# Side-chain chemistry at an antibody interface with a Bacillales cytosolic protein

The site on this target, a cytosolic protein from Bacillales or one domain of it, posed a mixed chemical problem. Its helices and neighboring loops placed aromatic and aliphatic side chains beside glutamates and amides, so a binder had to cover nonpolar surface without leaving polar groups buried and unpaired.

Target sequence: MEYTYPIDVDWSQEEMVAVISFFNAIEAYYESQVERELLMIRYREFKQVVPGKADEKNMFNDFKQQSGYDSYQVVKQAKQNPDQKTLKNS

Starting antibody Fv: VH: QVQLVQSGAEVKKPGASVKVSCKASGYTFTRYSMHWVRQAPGQGLEWMGRIDPGNGDTKYAPRLQDRVTMTRDTSTSTVYMELSSLRSEDTAVYYCARSTRMFYSLFYWGQGTTVTVSS VL: DVVMTQSPLSLPVTLGQPASISCKSSQSELPLLMALFLNWFQQRPGQSPRRLIYEGSIRASGVPDRFSGSGSGTDFTLKISRVEAEDVGVYYCMQYLQYPPTFGQGTRLEIK

Here is the predicted structure of the unmutated complex.
Amino acid sequence: MEYTYPIDVDWSQEEMVAVISFFNAIEAYYESQVERELLMIRYREFKQVVPGKADEKNMFNDFKQQSGYDSYQVVKQAKQNPDQKTLKNS
Amino acid sequence: QVQLVQSGAEVKKPGASVKVSCKASGYTFTRYSMHWVRQAPGQGLEWMGRIDPGNGDTKYAPRLQDRVTMTRDTSTSTVYMELSSLRSEDTAVYYCARSTRMFYSLFYWGQGTTVTVSS
Amino acid sequence: DVVMTQSPLSLPVTLGQPASISCKSSQSELPLLMALFLNWFQQRPGQSPRRLIYEGSIRASGVPDRFSGSGSGTDFTLKISRVEAEDVGVYYCMQYLQYPPTFGQGTRLEIK
Repeated sequence: MEYTYPIDVDWSQEEMVAVISFFNAIEAYYESQVERELLMIRYREFKQVVPGKADEKNMFNDFKQQSGYDSYQVVKQAKQNPDQKTLKNS
Repeated sequence: QVQLVQSGAEVKKPGASVKVSCKASGYTFTRYSMHWVRQAPGQGLEWMGRIDPGNGDTKYAPRLQDRVTMTRDTSTSTVYMELSSLRSEDTAVYYCARSTRMFYSLFYWGQGTTVTVSS
Repeated sequence: DVVMTQSPLSLPVTLGQPASISCKSSQSELPLLMALFLNWFQQRPGQSPRRLIYEGSIRASGVPDRFSGSGSGTDFTLKISRVEAEDVGVYYCMQYLQYPPTFGQGTRLEIK
């Protein structure tokens, strides 16, 4: 894989898709916009691969160090704004 | 507003070098990667490489790695692409394009710089 | 390098009719991942490329809904449900799953 992604070599392709898809949705939030429902679906699928709080925090921190994007804040915004169809960085 | 503004057209002879600039504005320069993509006349797009302006790290297309150098100046928010030992087949429009560091979104492109290599 | 093969290379279309462009990847080892790293670009005459579709199927911001992307594995399709005059240009797929990133050859869409 050419670019540094948050990948564990022990994951199946389906698990890799779930994790990378979640972070692509985080990028969309900051670069343009993302559908709230899509983000929440991808977060739930991500949590099935990364169920532990400590592992999640480490991955969010690593992604933030590399991208500058705050995955925790994006998920928080999605949960706190259930009536919004579309989320974006304001 | 994100903008990428490139330097003007260049005419070069075979064997010379060319250095094209891309000045970025409207965002935090050091948080995003900058790519260079070229397009020979009547041809498709070819990825040349990218630079991460925060630390200066580069990655080049294998076909060009011996001749291409990418640099940046964080004080002017400008990236540079230098191609050496020019050949006629290097005649192309050269584009800069921005991505995030993790995903090659390439959502924002410069206007292009025409480089003509002729004897 | 991963080869992205587009067809057709030239696509004349009557205004208001649909258009379909195929993009096939030579990379087959990670078929479930390719879509995540698959972009479509439009290049109008005399202009810089513009991103239309990312992740194989998601429209970029500001792209009309007559554009859609689909596909999985190694086979991807860009569709325009009803071609308009402003759609004239060259369309490129691009993969960046595997280094180096590579583009398809381009499909020239023209109004006949």

Binder residues carry HC for the heavy chain or LC for the light chain, and unprefixed residues belong to the target. Numbering is sequential along each chain, not by an antibody scheme. All structures were modeled, and every binding effect is a prediction rather than a measurement.

## HC R101L

HC R101, in CDR-H3, rested against Q66. Compared with the starting design, HC R101L was predicted to reduce affinity. The mutant could not be placed reliably on the target, so the cause was unclear, though leucine may have suited this polar neighbor less well. Arginine stayed.

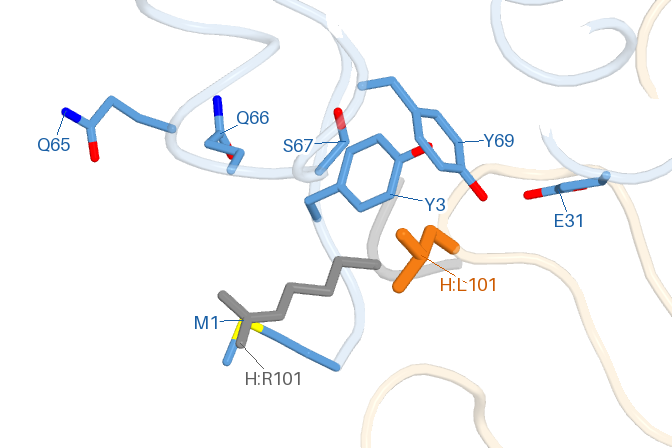
HC R101L, with the old side chain gray, the new one orange and target residues, including E31, Q66 and S67, blue. In every panel, a dashed line is a polar contact in that particular model; the discussion ignores those that don't recur across predictions.

## LC Q98K

LC Q98, in CDR-L3, had no consistent contact with the target. With LC Q98K, the binder was expected to bind about as before. Lysine only grazed E2 and Y3, and LC Y96 came against Y3. The added charge apparently engaged the glutamate too little to matter, and the mutation was not kept.

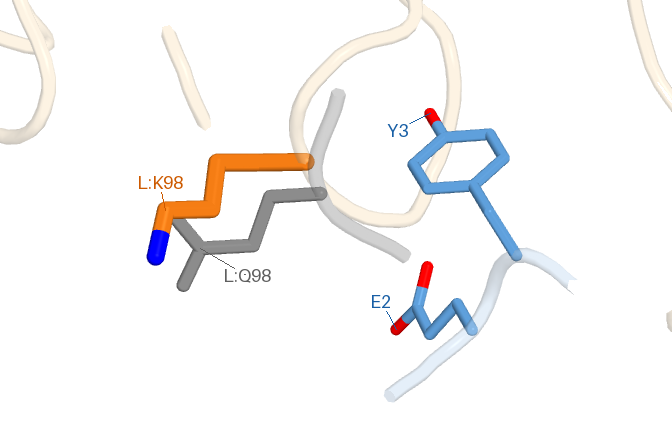
LC Q98K beside target E2 and Y3.

## LC P101L

LC P101, also in CDR-L3, made no lasting target contact. The predicted effect of LC P101L on affinity was beneficial.

Leucine made no lasting contact either, but the interface shifted. HC R31 hydrogen-bonded to the S67 backbone, while HC R101 met S67 and bonded to E31 through its own backbone. HC T100 left Y69, HC M102 left Y5, and LC E55 lost its hydrogen bond to N24. Removing proline's backbone constraint may have let the loops settle differently. This mutant became the best design so far.

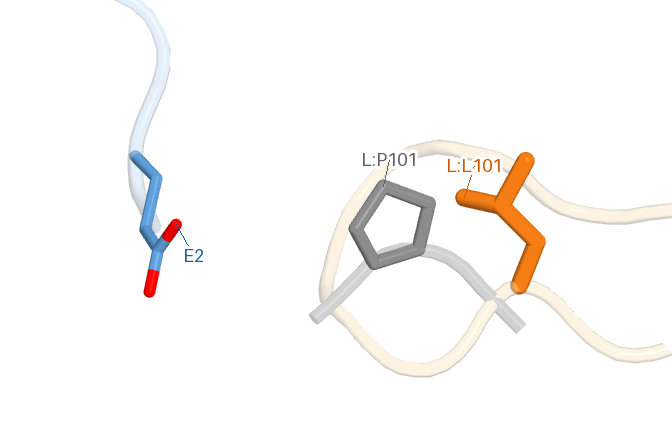
LC P101L with target E2.

## HC F103M

HC F103, in CDR-H3, lay among Y5, I20, F23, N24, E27 and F63, with its backbone hydrogen-bonded to E27. When introduced into this binder, HC F103M severely impaired predicted binding. No dependable bound arrangement emerged. Methionine is nonpolar, but its flexible chain probably could not stand in for a broad, rigid ring. The mutation was dropped.

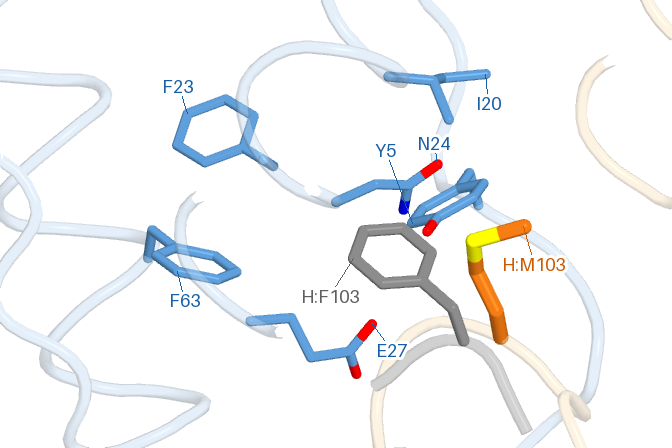
HC F103M among target Y5, I20, F23, N24, E27 and F63.

## LC L33D

LC L33, in CDR-L1, covered M16 and V17 and hydrogen-bonded to Q13 through its backbone. With the best design so far as the baseline, LC L33D sharply lowered computed affinity. The mutant's position on the target was uncertain. Burying a carboxylate against methionine and valine would strip away its water without supplying a partner, a likely reason for the loss. Leucine was retained.

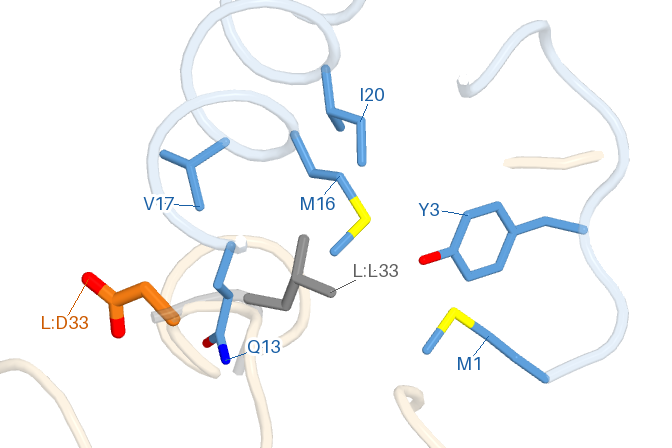
LC L33D laid onto the earlier design's pose, near target Q13, M16, V17 and I20.

## LC P31A

LC P31, in CDR-L1, only brushed Q13. The LC P31A mutant was predicted to bind about as well as the best design so far. The alanine backbone hydrogen-bonded to Q13, HC F103 reached Y3, and HC Y104 and LC Y99 engaged E2, but the salt bridge from HC K59 to E2 disappeared. These changes may have offset one another, and proline stayed.

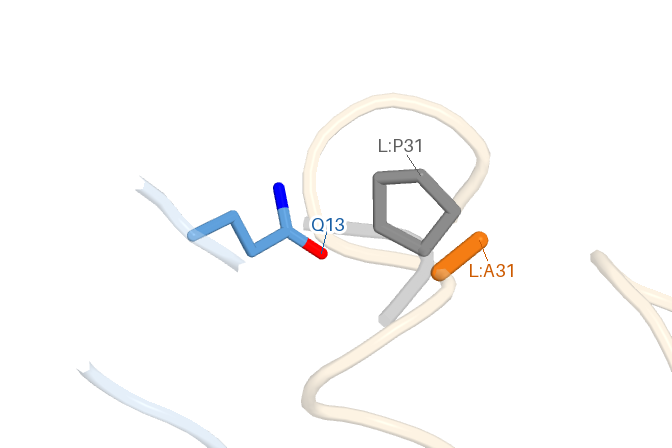
LC P31A next to target Q13.

## HC F103K

This mutation put lysine in place of the ring that touched Y5, I20, F23, N24, E27 and F63. HC F103K, compared with the best design so far, was predicted to reduce affinity greatly, and it yielded no trustworthy complex. Although E27 offered an opposite charge, pairing with it probably could not repay losing the ring and burying an amine among nonpolar residues. The mutation was set aside.

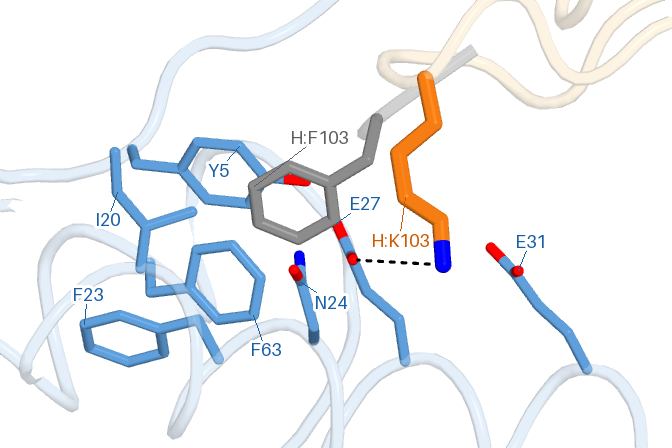
HC F103K with target Y5, F23, E27, E31 and F63.

## HC M102R

HC M102, in CDR-H3, lay against F63, Q66 and S67, and its backbone bonded to E27. With HC M102R, the binder was expected to bind far less avidly. Its placement was too uncertain to read contacts from. A bulky, charged guanidinium group plausibly fitted poorly where methionine had met the F63 ring, and methionine was kept.

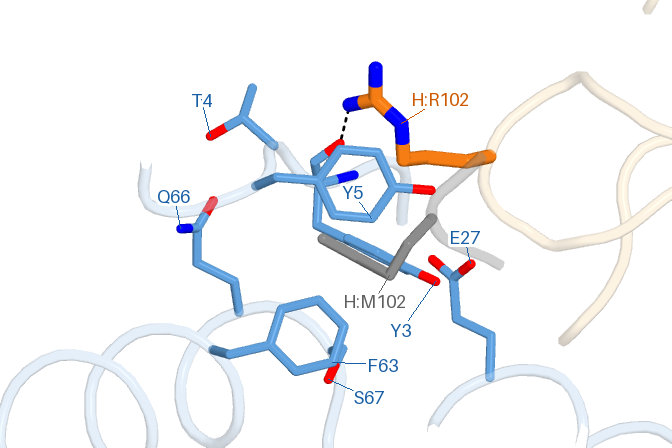
HC M102R near target Y5, E27, F63, Q66 and S67.

## HC Y104K

HC Y104, in CDR-H3, leaned on Y3 in the best design so far. The computed effect of HC Y104K on affinity was detrimental.

The lysine and HC R50 both formed salt bridges with E2, HC D52 bonded to the M1 backbone, and HC M102 reached Y3. However, HC K59 lost its own bridge to E2, and HC F103 lost touch with I20. Ion pairs near a chain terminus are often well solvated, and these may have been worth less than the aromatic packing they replaced. Tyrosine remained.

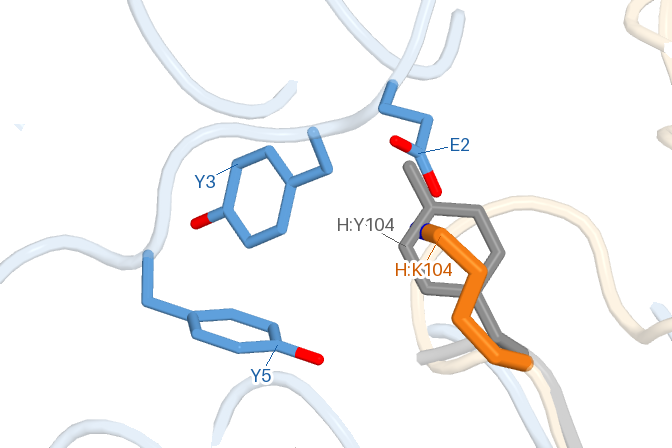
HC Y104K beside target E2, Y3 and Y5.

## HC F103N

Here a small amide replaced the ring that spanned Y5, I20, F23, N24, E27 and F63. Introduced into the best design so far, HC F103N impaired modeled binding.

Asparagine hydrogen-bonded to E27 but reproduced none of the ring's packing. HC M102 picked up T4 and Y5, while HC T100 lost its bond to E27 and HC R101 lost its E31 bond and S67 contact. A polar link apparently did not compensate for the uncovered surface, and the mutation was not adopted.

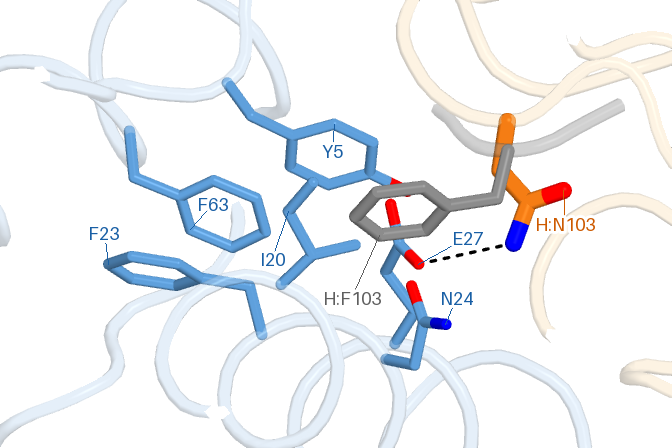
HC F103N amid target Y5, I20, F23, N24, E27 and F63.

## HC P53A

HC P53, in CDR-H2, had no persistent contact with the target. Against the best design so far, HC P53A raised predicted affinity by a large margin.

Alanine also stayed off the target. Elsewhere, HC Y32 packed against E31 and hydrogen-bonded to it, and HC M102 regained Y5. HC R101 gave up its S67 contact and its bonds to E31 and the Q66 backbone. These exchanges did not readily explain so large a gain, though a relaxed CDR-H2 might have helped the adjacent loops seat. The mutant, carrying LC P101L/HC P53A, became the best design so far.

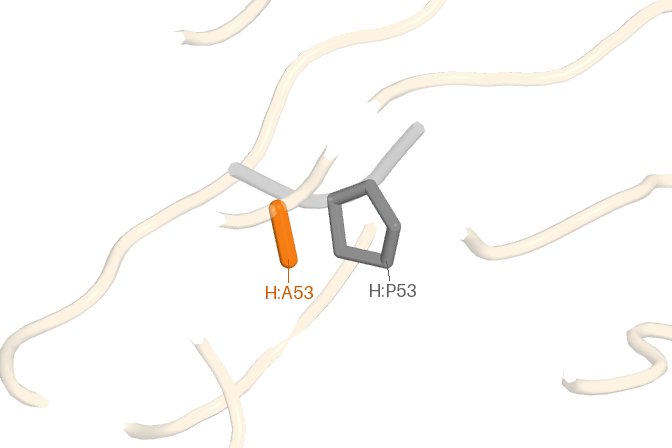
HC P53A, with no target residue close enough to be drawn.

## LC F37R

LC F37, in CDR-L1, sat against Y5 and I20, which HC F103 also touched. The LC F37R mutant was predicted to bind far worse than the best design so far.

Arginine kept Y5 but lost I20. LC L36 left S21 and the LC E29 backbone released Q13, while HC R101, LC L33 and LC E55 gained hydrogen bonds. The likely cost was bringing a charge into a nonpolar patch shared by both chains. Phenylalanine was retained.

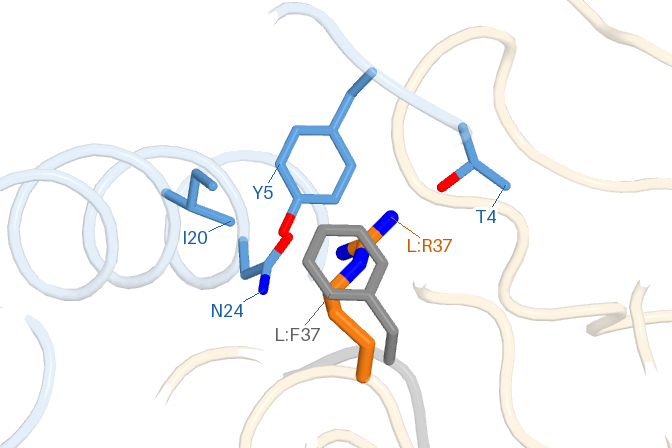
LC F37R with target T4, Y5, I20 and N24.

## LC L97Y

LC L97, in CDR-L3, packed against Y3 and shared a backbone-to-backbone hydrogen bond with T4. LC L97Y, compared with the best design so far, was predicted to reduce affinity steeply.

Tyrosine held no stable target contact. LC L30 also lost Y3, HC M102 lost S67 and LC E29 lost its bond to Q13, although HC Y32 bonded to Y69 and LC E55 to N24. The larger ring probably did not fit where leucine had allowed the backbones to pair. The mutation was discarded.

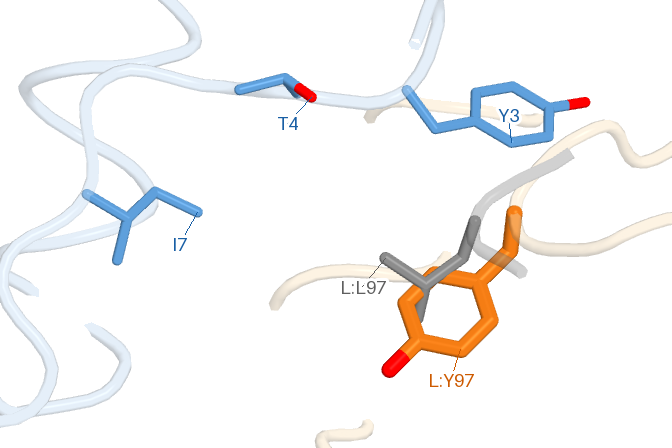
LC L97Y near target Y3, T4 and I7.

## LC P31T

Threonine replaced LC P31, the CDR-L1 proline that skimmed Q13. With LC P31T, the binder was expected to bind much as before. The backbones of LC T31 and LC L33 both gained hydrogen bonds to Q13. As with alanine here, the added bonding brought no clear benefit, perhaps because it merely replaced bonds to water. The mutation was not carried forward.

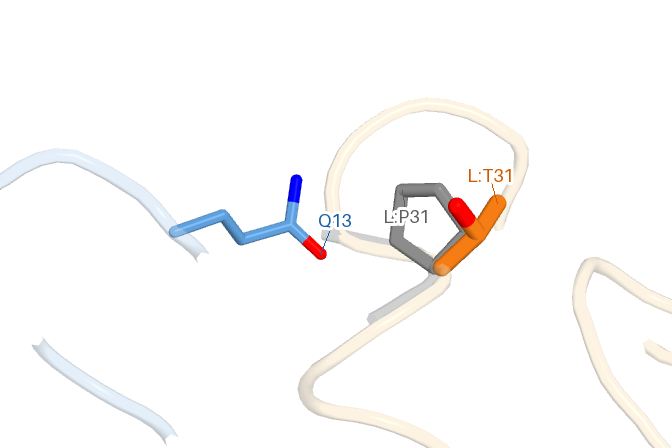
LC P31T beside target Q13.

## HC F103L

In the best design so far, HC F103 still contacted Y5, I20, F23, N24, E27 and F63. The predicted effect of HC F103L on affinity was detrimental.

Leucine kept Y5, N24 and E27 but missed I20, F23 and F63. HC Y32 and LC E55 gained hydrogen bonds, while HC M102 lost S67, LC L33 lost Q13 and LC Q98 lost M1. Together with the other substitutions here, this suggested that the ring's size and shape mattered beyond hydrophobicity alone. The contacts did not explain why leucine and asparagine cost less than methionine. Phenylalanine stayed.

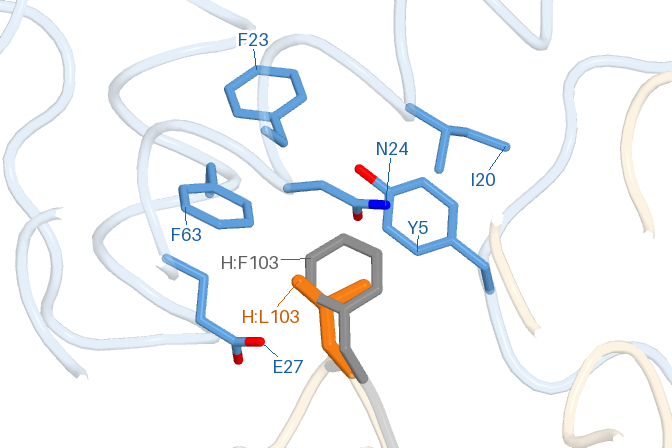
HC F103L surrounded by target Y5, I20, F23, N24, E27 and F63.

## LC P101L/HC P53A and what the target favored

The best design overall carried LC P101L/HC P53A. It was predicted to bind far better than the start, and its interface was modeled with confidence.

Its sequence: VH: QVQLVQSGAEVKKPGASVKVSCKASGYTFTRYSMHWVRQAPGQGLEWMGRIDAGNGDTKYAPRLQDRVTMTRDTSTSTVYMELSSLRSEDTAVYYCARSTRMFYSLFYWGQGTTVTVSS VL: DVVMTQSPLSLPVTLGQPASISCKSSQSELPLLMALFLNWFQQRPGQSPRRLIYEGSIRASGVPDRFSGSGSGTDFTLKISRVEAEDVGVYYCMQYLQYPLTFGQGTRLEIK

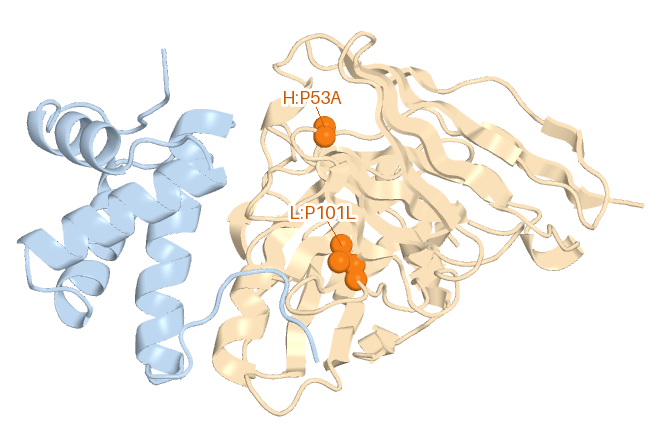
The whole complex, with the target pale blue, the binder pale orange and the side chains of LC L101 and HC A53 as orange spheres.

The predictions favored a closely fitted nonpolar core. It needed phenylalanine at HC 103 to reach I20, F23 and F63, with methionine at HC 102 against Y5 and F63. On the light chain, it favored an aromatic ring at LC 37 over Y5 and I20, an aliphatic side chain at LC 33 over M16 and V17, and leucine at LC 97 beside Y3 and the T4 backbone.

Around that core, the best model paired HC R98 and HC Y32 with E31, HC T100 with E27, HC K59 with E2, and LC E55 with R42, although no mutant tested these positions directly. Away from direct contact, the predictions preferred alanine at HC 53 and leucine at LC 101 to proline. That preference did not extend to LC 31, where proline, alanine and threonine fared about equally.

The predictions argued against placing charge in the core, replacing the HC F103 ring even with methionine or leucine, enlarging LC L97 to tyrosine, and exchanging HC R101 for leucine. They also disfavored trading the HC Y104 ring for a salt bridge to E2, since added polar contacts repeatedly failed to make up for lost packing.